# Side-chain substitutions in a minibinder against a thioredoxin-like fold protein

The target, a thioredoxin-like fold domain-containing protein (possibly just one domain of it): MPYSEDHPMPILQPQDEEAIRQRFESELTSDVKMTLVTHNPIGGLMIPGRDCPSCPTTQDLIGEVVALSSKIELEIVDFYRESEIANSLGVDKIPAVIVHNSDDSAAKFYGLPSGFEFPVLLDAIVAASTQISGLSEAALAALAKVTEDVHIQVFVTPT

The starting design, a 78-residue minibinder: GFSLKDPEKFGLNVDIEIRGGKLYITIEKYKDVPLSLEEILEMAIDKLKKALKTDEPENIYEFTDEKGNKVVIIVRRQ

Folding the sequences together gives this model.
């Protein structure tokens, strides 16, 4: 069948799309709420200092992922026009993708979640739906013993 | 190598907050780092276990992981 010029090329390859669709169909158990904090200029007008070069591609990618399951609900928030909402989510950079858990926990991804980050995003979506973290029994036991507020920062520099 | 004054120079930054028994994770990627969320969380929780055995409000761990990545983990307690 010849290609239609009316259908834009997707970011996900067909085999990756089908693999993700099947994973979501088999593994998602409850609905997952996601928020994309982004910026789209009004009528093509770009206000100086508000450029977000990776925002359009991120929105397209996240839209393709969300379309693969009816259990995933996406809210799109404009960083500047809806700044009160963005601030309440703790977002200070765009694009930002948030995967919400049912108990007010969240996983937040800054920047286009491609490459090695993409599998981590998919894992977060499944974990939010199933509430299965994939952590070892020892790690879960350690978390259960935490009775104080703790802040952990992890910085990784690849070889 | 590590500089905490400019976190954008790291390939991957993960911020993990435990507040009121709830876990909040922020992931910020500047370079490709071949680590899963599970691997990141396991390393962080391992250092949390070590930090909880001390009385120090802040513990800093610097190491090379099994894949050769340079890792800095900072655990702050309140």

The site is built around two target strands, Ser105 to Tyr110 and Val150 to Pro158. In the starting design, the binder's first and fourth strands pair with the longer one through backbone hydrogen bonds, and its second strand pairs with the shorter. The binder's helix lies against a largely hydrophobic surface that includes the target's Val120, Leu135, Ala139, Leu143 and Ile152.

Nothing here has been measured in a binding experiment: all structures and effects come from a structure prediction model. Each round modifies the best design so far and is compared with it.

## Round 1: K22A

K22A is expected to reduce affinity. Lys22, on the binder's second strand, forms a salt bridge with the target's Asp104 and a hydrogen bond to the backbone of Asp103. Alanine still touches Asp104 but can make neither polar interaction, which probably leaves this acidic patch less well matched. Lys22 stays.

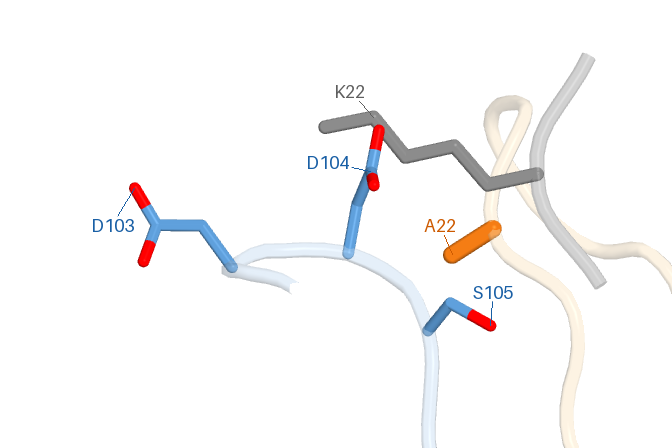
K22A beside the target's Asp103, Asp104 and Ser105, with the old side chain in gray, the new one in orange and target residues in blue. Throughout, dashed lines are the polar contacts of just the one model drawn; only those that persist from model to model count as bonds in the text.

## Round 2: R77K

Swapping arginine for lysine, R77K, is expected to reduce affinity. Arg77, on the binder's fourth strand, rests against the target's Glu148 and forms a salt bridge with it. Lysine keeps the charge but only grazes Glu148, Asp149 and Val150. Arginine's longer reach and broad guanidinium group seem to matter here, so it is retained.

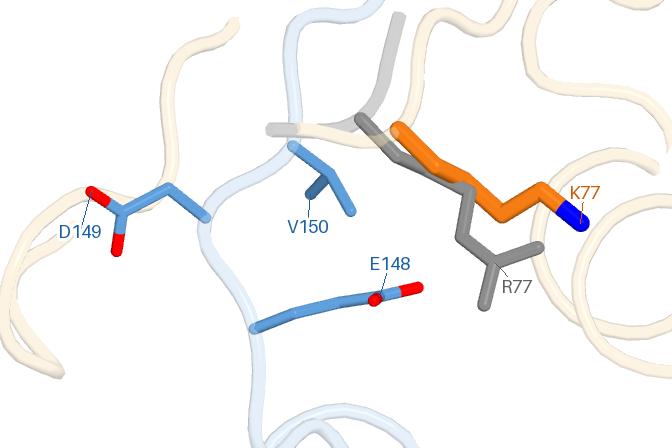
R77K with the target's Glu148, Asp149 and Val150.

## Round 3: L48W

With L48W, affinity is expected to fall. Leu48 projects from the binder's helix onto the target's Val150 and Ile152. Tryptophan keeps the Val150 contact and reaches Lys145 and Val146, but loses Ile152, while the binder's Ile25 gives up a backbone hydrogen bond with Ala106. The indole may be too bulky to settle where leucine does, and the substitution is dropped.

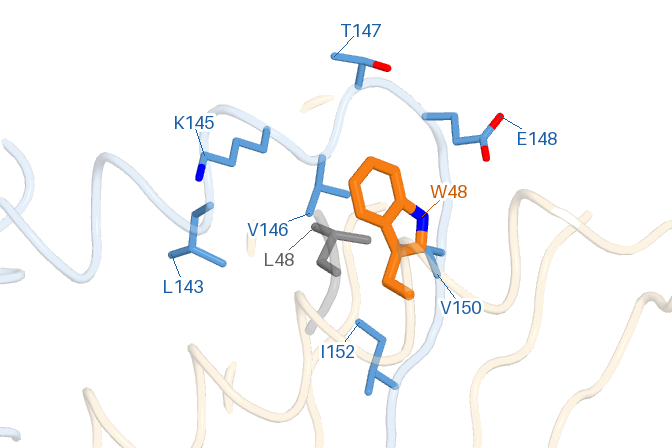
L48W among target residues including Lys145, Val146, Val150 and Ile152.

## Round 4: E17N

E17N is expected to enhance affinity. Glutamate and asparagine both lie against the target's His151 from the binder's first strand. Elsewhere, the binder's Leu48 gains a contact with Val146 and its Gly20 loses a hydrogen bond to Asp149. These changes offer no clear explanation, though removing a negative charge near the target's acidic Glu148 and Asp149 could help. This becomes the best design so far.

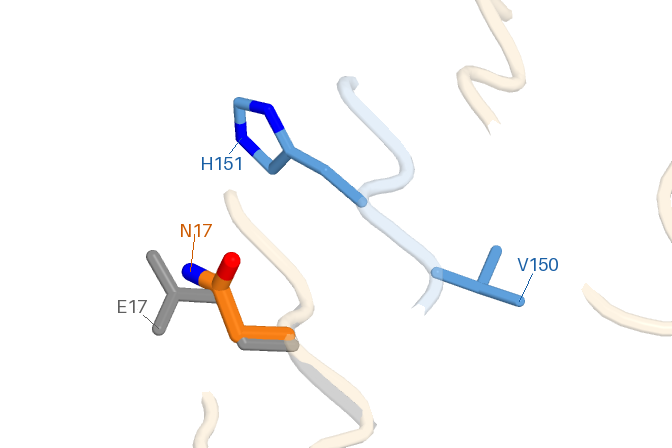
E17N next to the target's Val150 and His151.

## Round 5: K70E

The charge reversal K70E is expected to leave affinity about the same. Position 70, on the binder's fourth strand, pairs with the target's Thr157 through its backbone, and glutamate does so just as lysine does. That probably explains the indifference to charge. With no clear gain, Lys70 is kept.

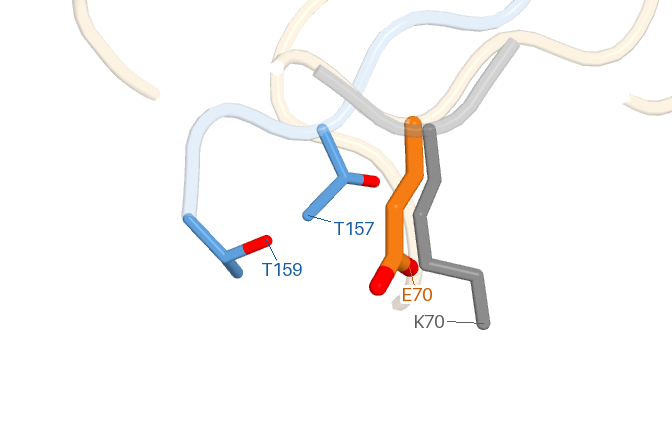
K70E near the target's Thr157 and Thr159.

## Round 6: E38K

For E38K, the expected effect is enhanced affinity. This residue of the binder's helix sits against the target's Gly134 both before and after, so the contacts do not account for the gain. The target is acidic overall and may prefer a positive charge here, but no new salt bridge appears. Lys38 joins Asn17 in the best design so far.

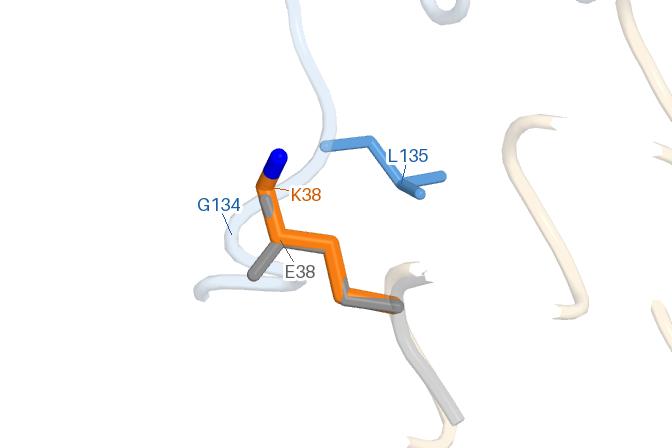
E38K alongside the target's Gly134 and Leu135.

## Round 7: K22L/L41Y/L48K

Together, K22L/L41Y/L48K are expected to reduce affinity sharply. Leucine at binder position 22 loses lysine's hydrogen bond to the target's Asp103 and finds no lasting contact. In the helix, Tyr41 keeps leucine's contact with Leu135 and adds Ala139, while Lys48 holds on to Ile152 but loses Val146 and Val150.

Putting a charge on that hydrophobic surface is plausibly costly, as is removing a polar contact at position 22. The blame cannot be divided among three simultaneous substitutions, and none is carried forward.

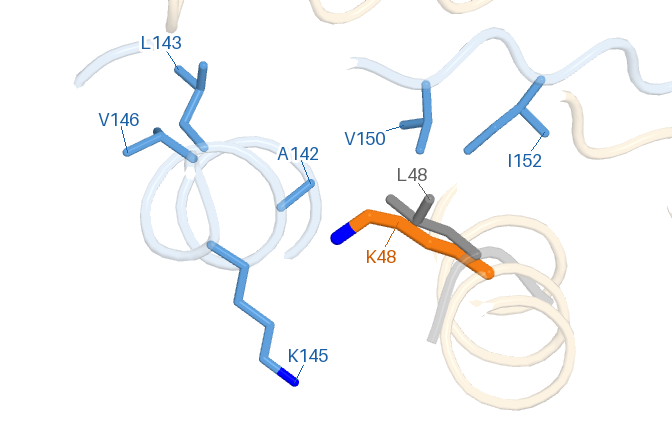
L48K with target residues including Val146, Val150 and Ile152.

## Round 8: N13A

Affinity is expected to drop with N13A. Asn13, on the binder's first strand, leans on the target's Phe155, and alanine does too. The smaller side chain may cover less of the ring, but the contacts give no firm reason for the loss. Asn13 remains.

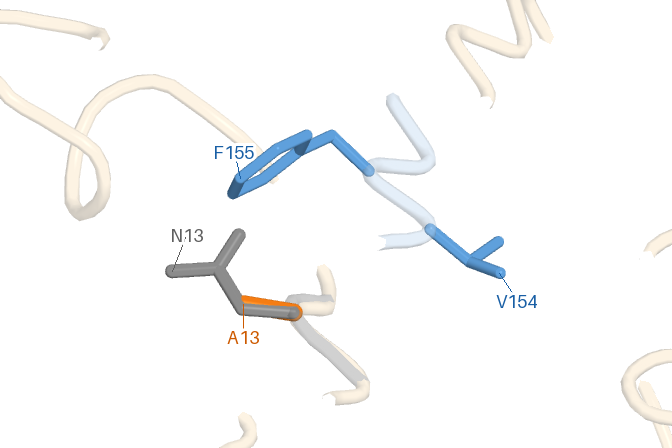
N13A beside the target's Val154 and Phe155.

## Round 9: P34V

Little change in affinity is expected from P34V. In the loop before the binder's helix, either residue offers a small nonpolar surface to the target's Phe116. The binder's Tyr30 and Ile40 gain contacts while its Asp15, Lys22 and Glu28 lose some, which may roughly balance out. The design keeps Pro34.

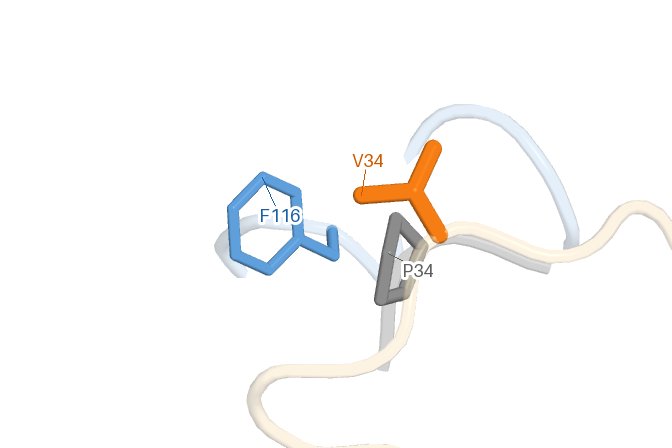
P34V against the target's Phe116.

## Round 10: F10Y

Adding a hydroxyl through F10Y is expected to reduce affinity. Both rings contact the target's Phe155 from the loop before the binder's first strand. The hydroxyl gains no hydrogen bond to the target and may be awkward in this nonpolar contact. The binder's Lys22 also loses its hydrogen bond to Asp103. Phe10 stays.

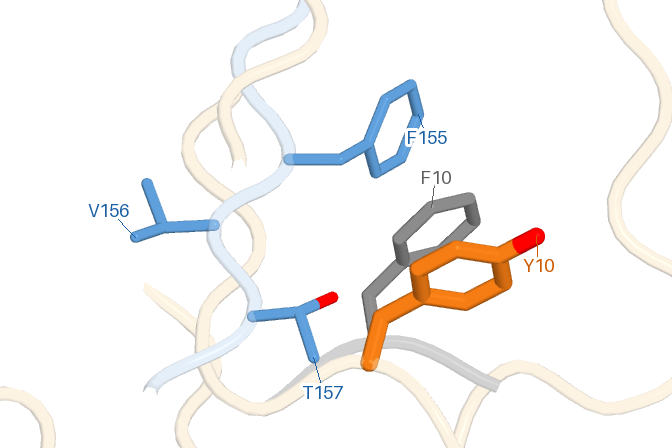
F10Y with the target's Phe155, Val156 and Thr157.

## Round 11: E42A

A large reduction in affinity is expected for E42A. From the binder's helix, Glu42 rests on the target's Leu135 and hydrogen bonds to both the backbone and side chain of Ser136. Alanine has neither the length nor the acceptor atoms for this, and makes no stable contact. Glutamate appears to anchor the helix, and it is retained.

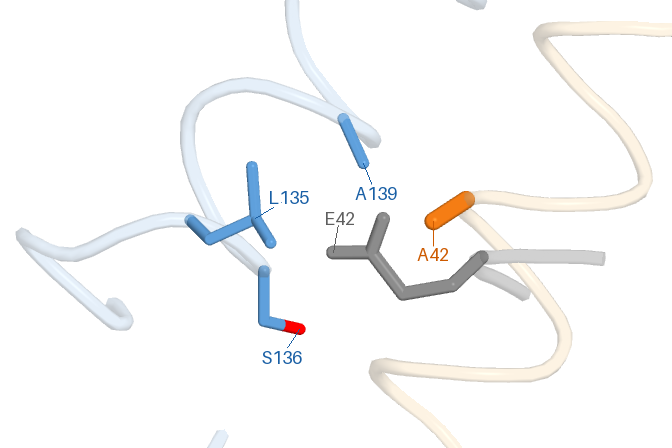
E42A near the target's Leu135, Ser136 and Ala139.

## Round 12: R19F/Y24K/G68Q

The combination R19F/Y24K/G68Q is expected to enhance affinity. The binder shifts, and its first two strands trade partners: the first now runs along the target's Ala106 to Tyr110, and the second along Val150 to Val156.

On the second strand, Tyr24 contacts the target's Ser105 in the old pose, whereas Lys24 lies against His151 and makes backbone hydrogen bonds with Val150 and Ile152. In the preceding loop, Arg19's contact with Asp149 gives way to Phe19 brushing Asp104 and Leu143. Gly68 scarcely reaches Thr159, but Gln68 hydrogen bonds to it through the backbone, extending the fourth strand's pairing.

The binder's Leu12 also leaves Val156 for Phe109 and Glu117. The gain may come from the new arrangement as a whole, and no single substitution can take the credit. All three enter the best design so far.

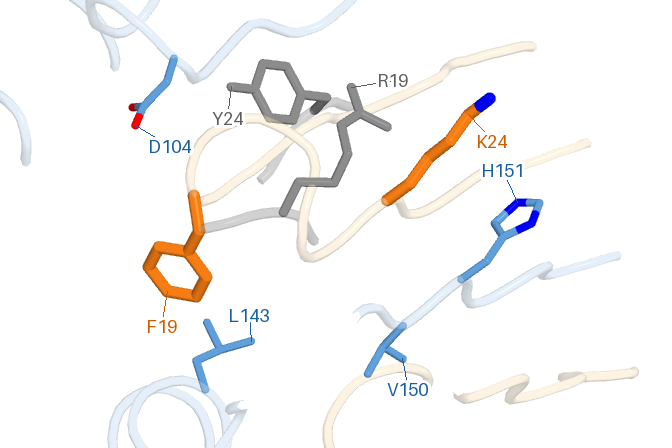
Y24K and R19F, with the old binder laid onto the new pose, near the target's Asp104, Leu143, Val150 and His151.

## Round 13: K31S

K31S is expected to lower affinity. Lys31, in the loop after the binder's second strand, only skims the target's Phe116 and Glu117, and serine only skims Pro158. Yet the pose shifts, with the first strand leaving Tyr110 and pairing with Val156 again. Lysine may favor the newer arrangement through attraction to Glu117, though such faint contacts leave this uncertain. Lys31 is kept.

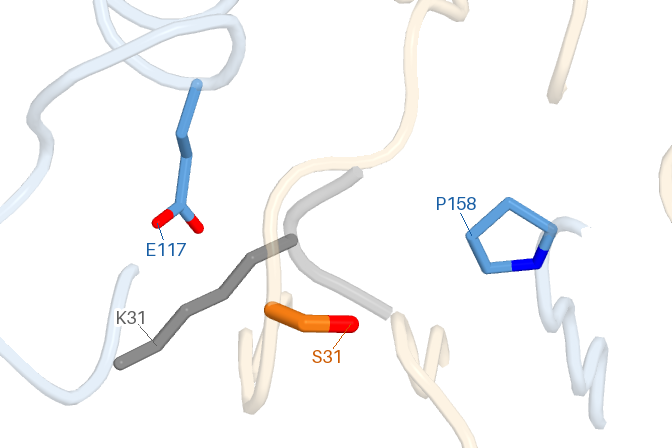
K31S with the target's Glu117 and Pro158.

## Round 14: D15E

Affinity is expected to hold roughly steady with D15E. Asp15, on the binder's first strand, pairs through its backbone with the target's Lys108 and hydrogen bonds to Tyr110. The longer glutamate keeps the pairing and forms a salt bridge with Lys108, but lets go of Tyr110. One polar interaction seems to offset the other, and Asp15 stays.

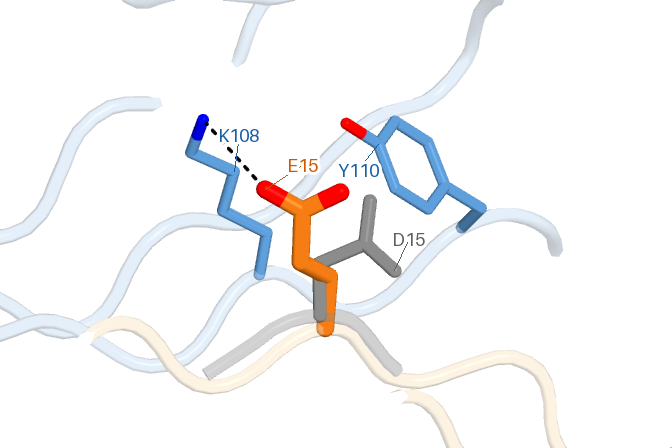
D15E beside the target's Lys108 and Tyr110.

## Round 15: F19K

Replacing phenylalanine in F19K is expected to reduce affinity greatly. The binder's Phe19 has only glancing contact with the target's Asp104 and Leu143. Lysine instead lies against Asp149, as the original arginine does, and the pose shifts so that the first strand returns to Val156. Position 19 may therefore matter mainly by influencing which strand arrangement forms. Phe19 is retained.

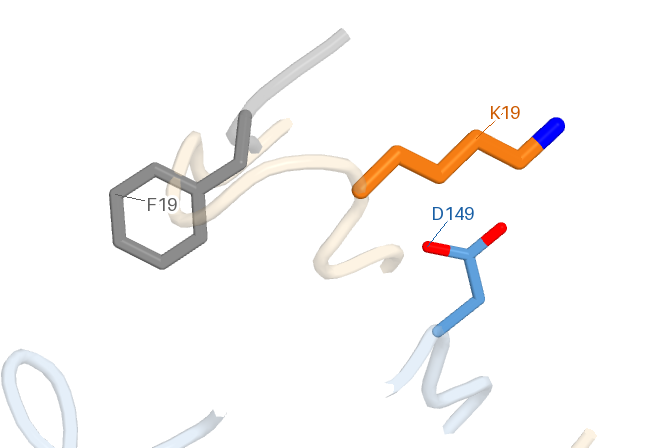
F19K near the target's Asp149, with the old binder laid onto the new pose.

## Round 16: G11P/V14I/K31S

Made together, G11P/V14I/K31S are expected to reduce affinity. The binder's first strand again changes partners. Position 11 moves from the fringe of the target's Glu117 onto Thr157, and position 14 trades contact with Phe109 for backbone pairing with Val154. In the loop, Ser31 only grazes Phe116, without lysine's light touch on Glu117.

K31S alone produces a similar shift, so the other two substitutions need not be responsible. All three are discarded.

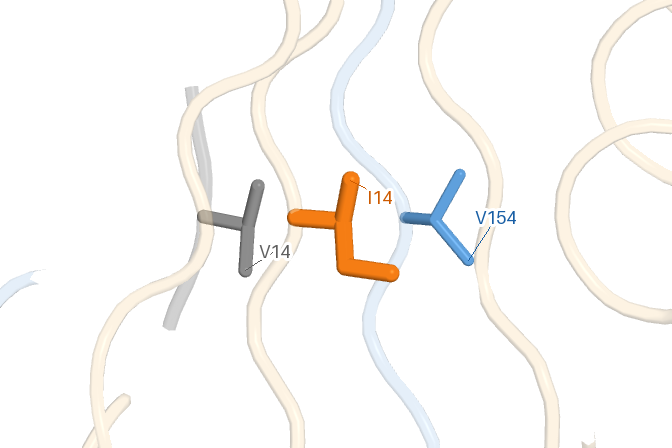
V14I beside the target's Val154, with the old binder laid onto the new pose.

## The best design overall

The design from round 12 comes out on top, carrying E17N/R19F/Y24K/E38K/G68Q. It is expected to bind far more tightly than the starting design, and its interface is predicted with confidence.

Its sequence: GFSLKDPEKFGLNVDINIFGGKLKITIEKYKDVPLSLKEILEMAIDKLKKALKTDEPENIYEFTDEKQNKVVIIVRRQ

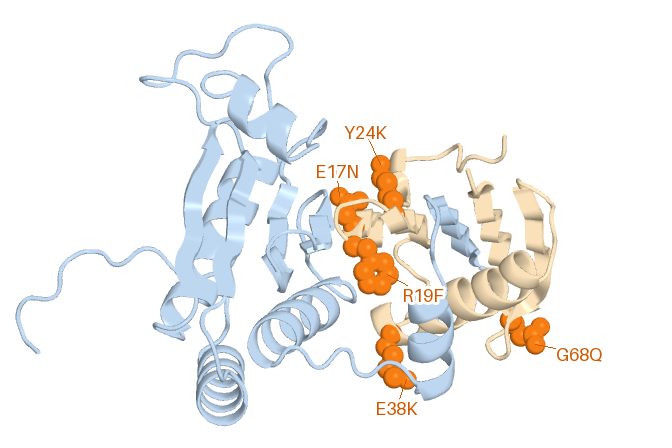
The whole final complex, with the target in pale blue, the binder in pale orange and the side chains that differ from the start as orange spheres.

## What this target wants from a binder

The predictions favor extensive backbone pairing, with the binder's first strand along the target's Ala106 to Tyr110 and its second and fourth strands flanking Val150 to Val156. Phe19 and Lys31 appear to support this arrangement despite making little contact themselves. Lysine at 19 or serine at 31 sends the first strand back to its original partner and lowers predicted affinity.

On the binder's helix, the predictions favor glutamate at 42 to hydrogen bond with the target's Ser136, a medium aliphatic residue such as Leu48 against Ile152, and lysine over glutamate at 38. On the fourth strand, they favor arginine at 77 to reach Glu148. Phe10, Asn13, Asn17 and Lys22 also beat the alternatives tried, though only in the earlier pose.

Binder positions 15, 34 and 70 each tolerate the one replacement tested. The changes to avoid, on these predictions, are trimming polar side chains such as Glu42 to alanine, placing a bulky ring (and probably a charge) at 48, and assuming that lysine can stand in for Arg77.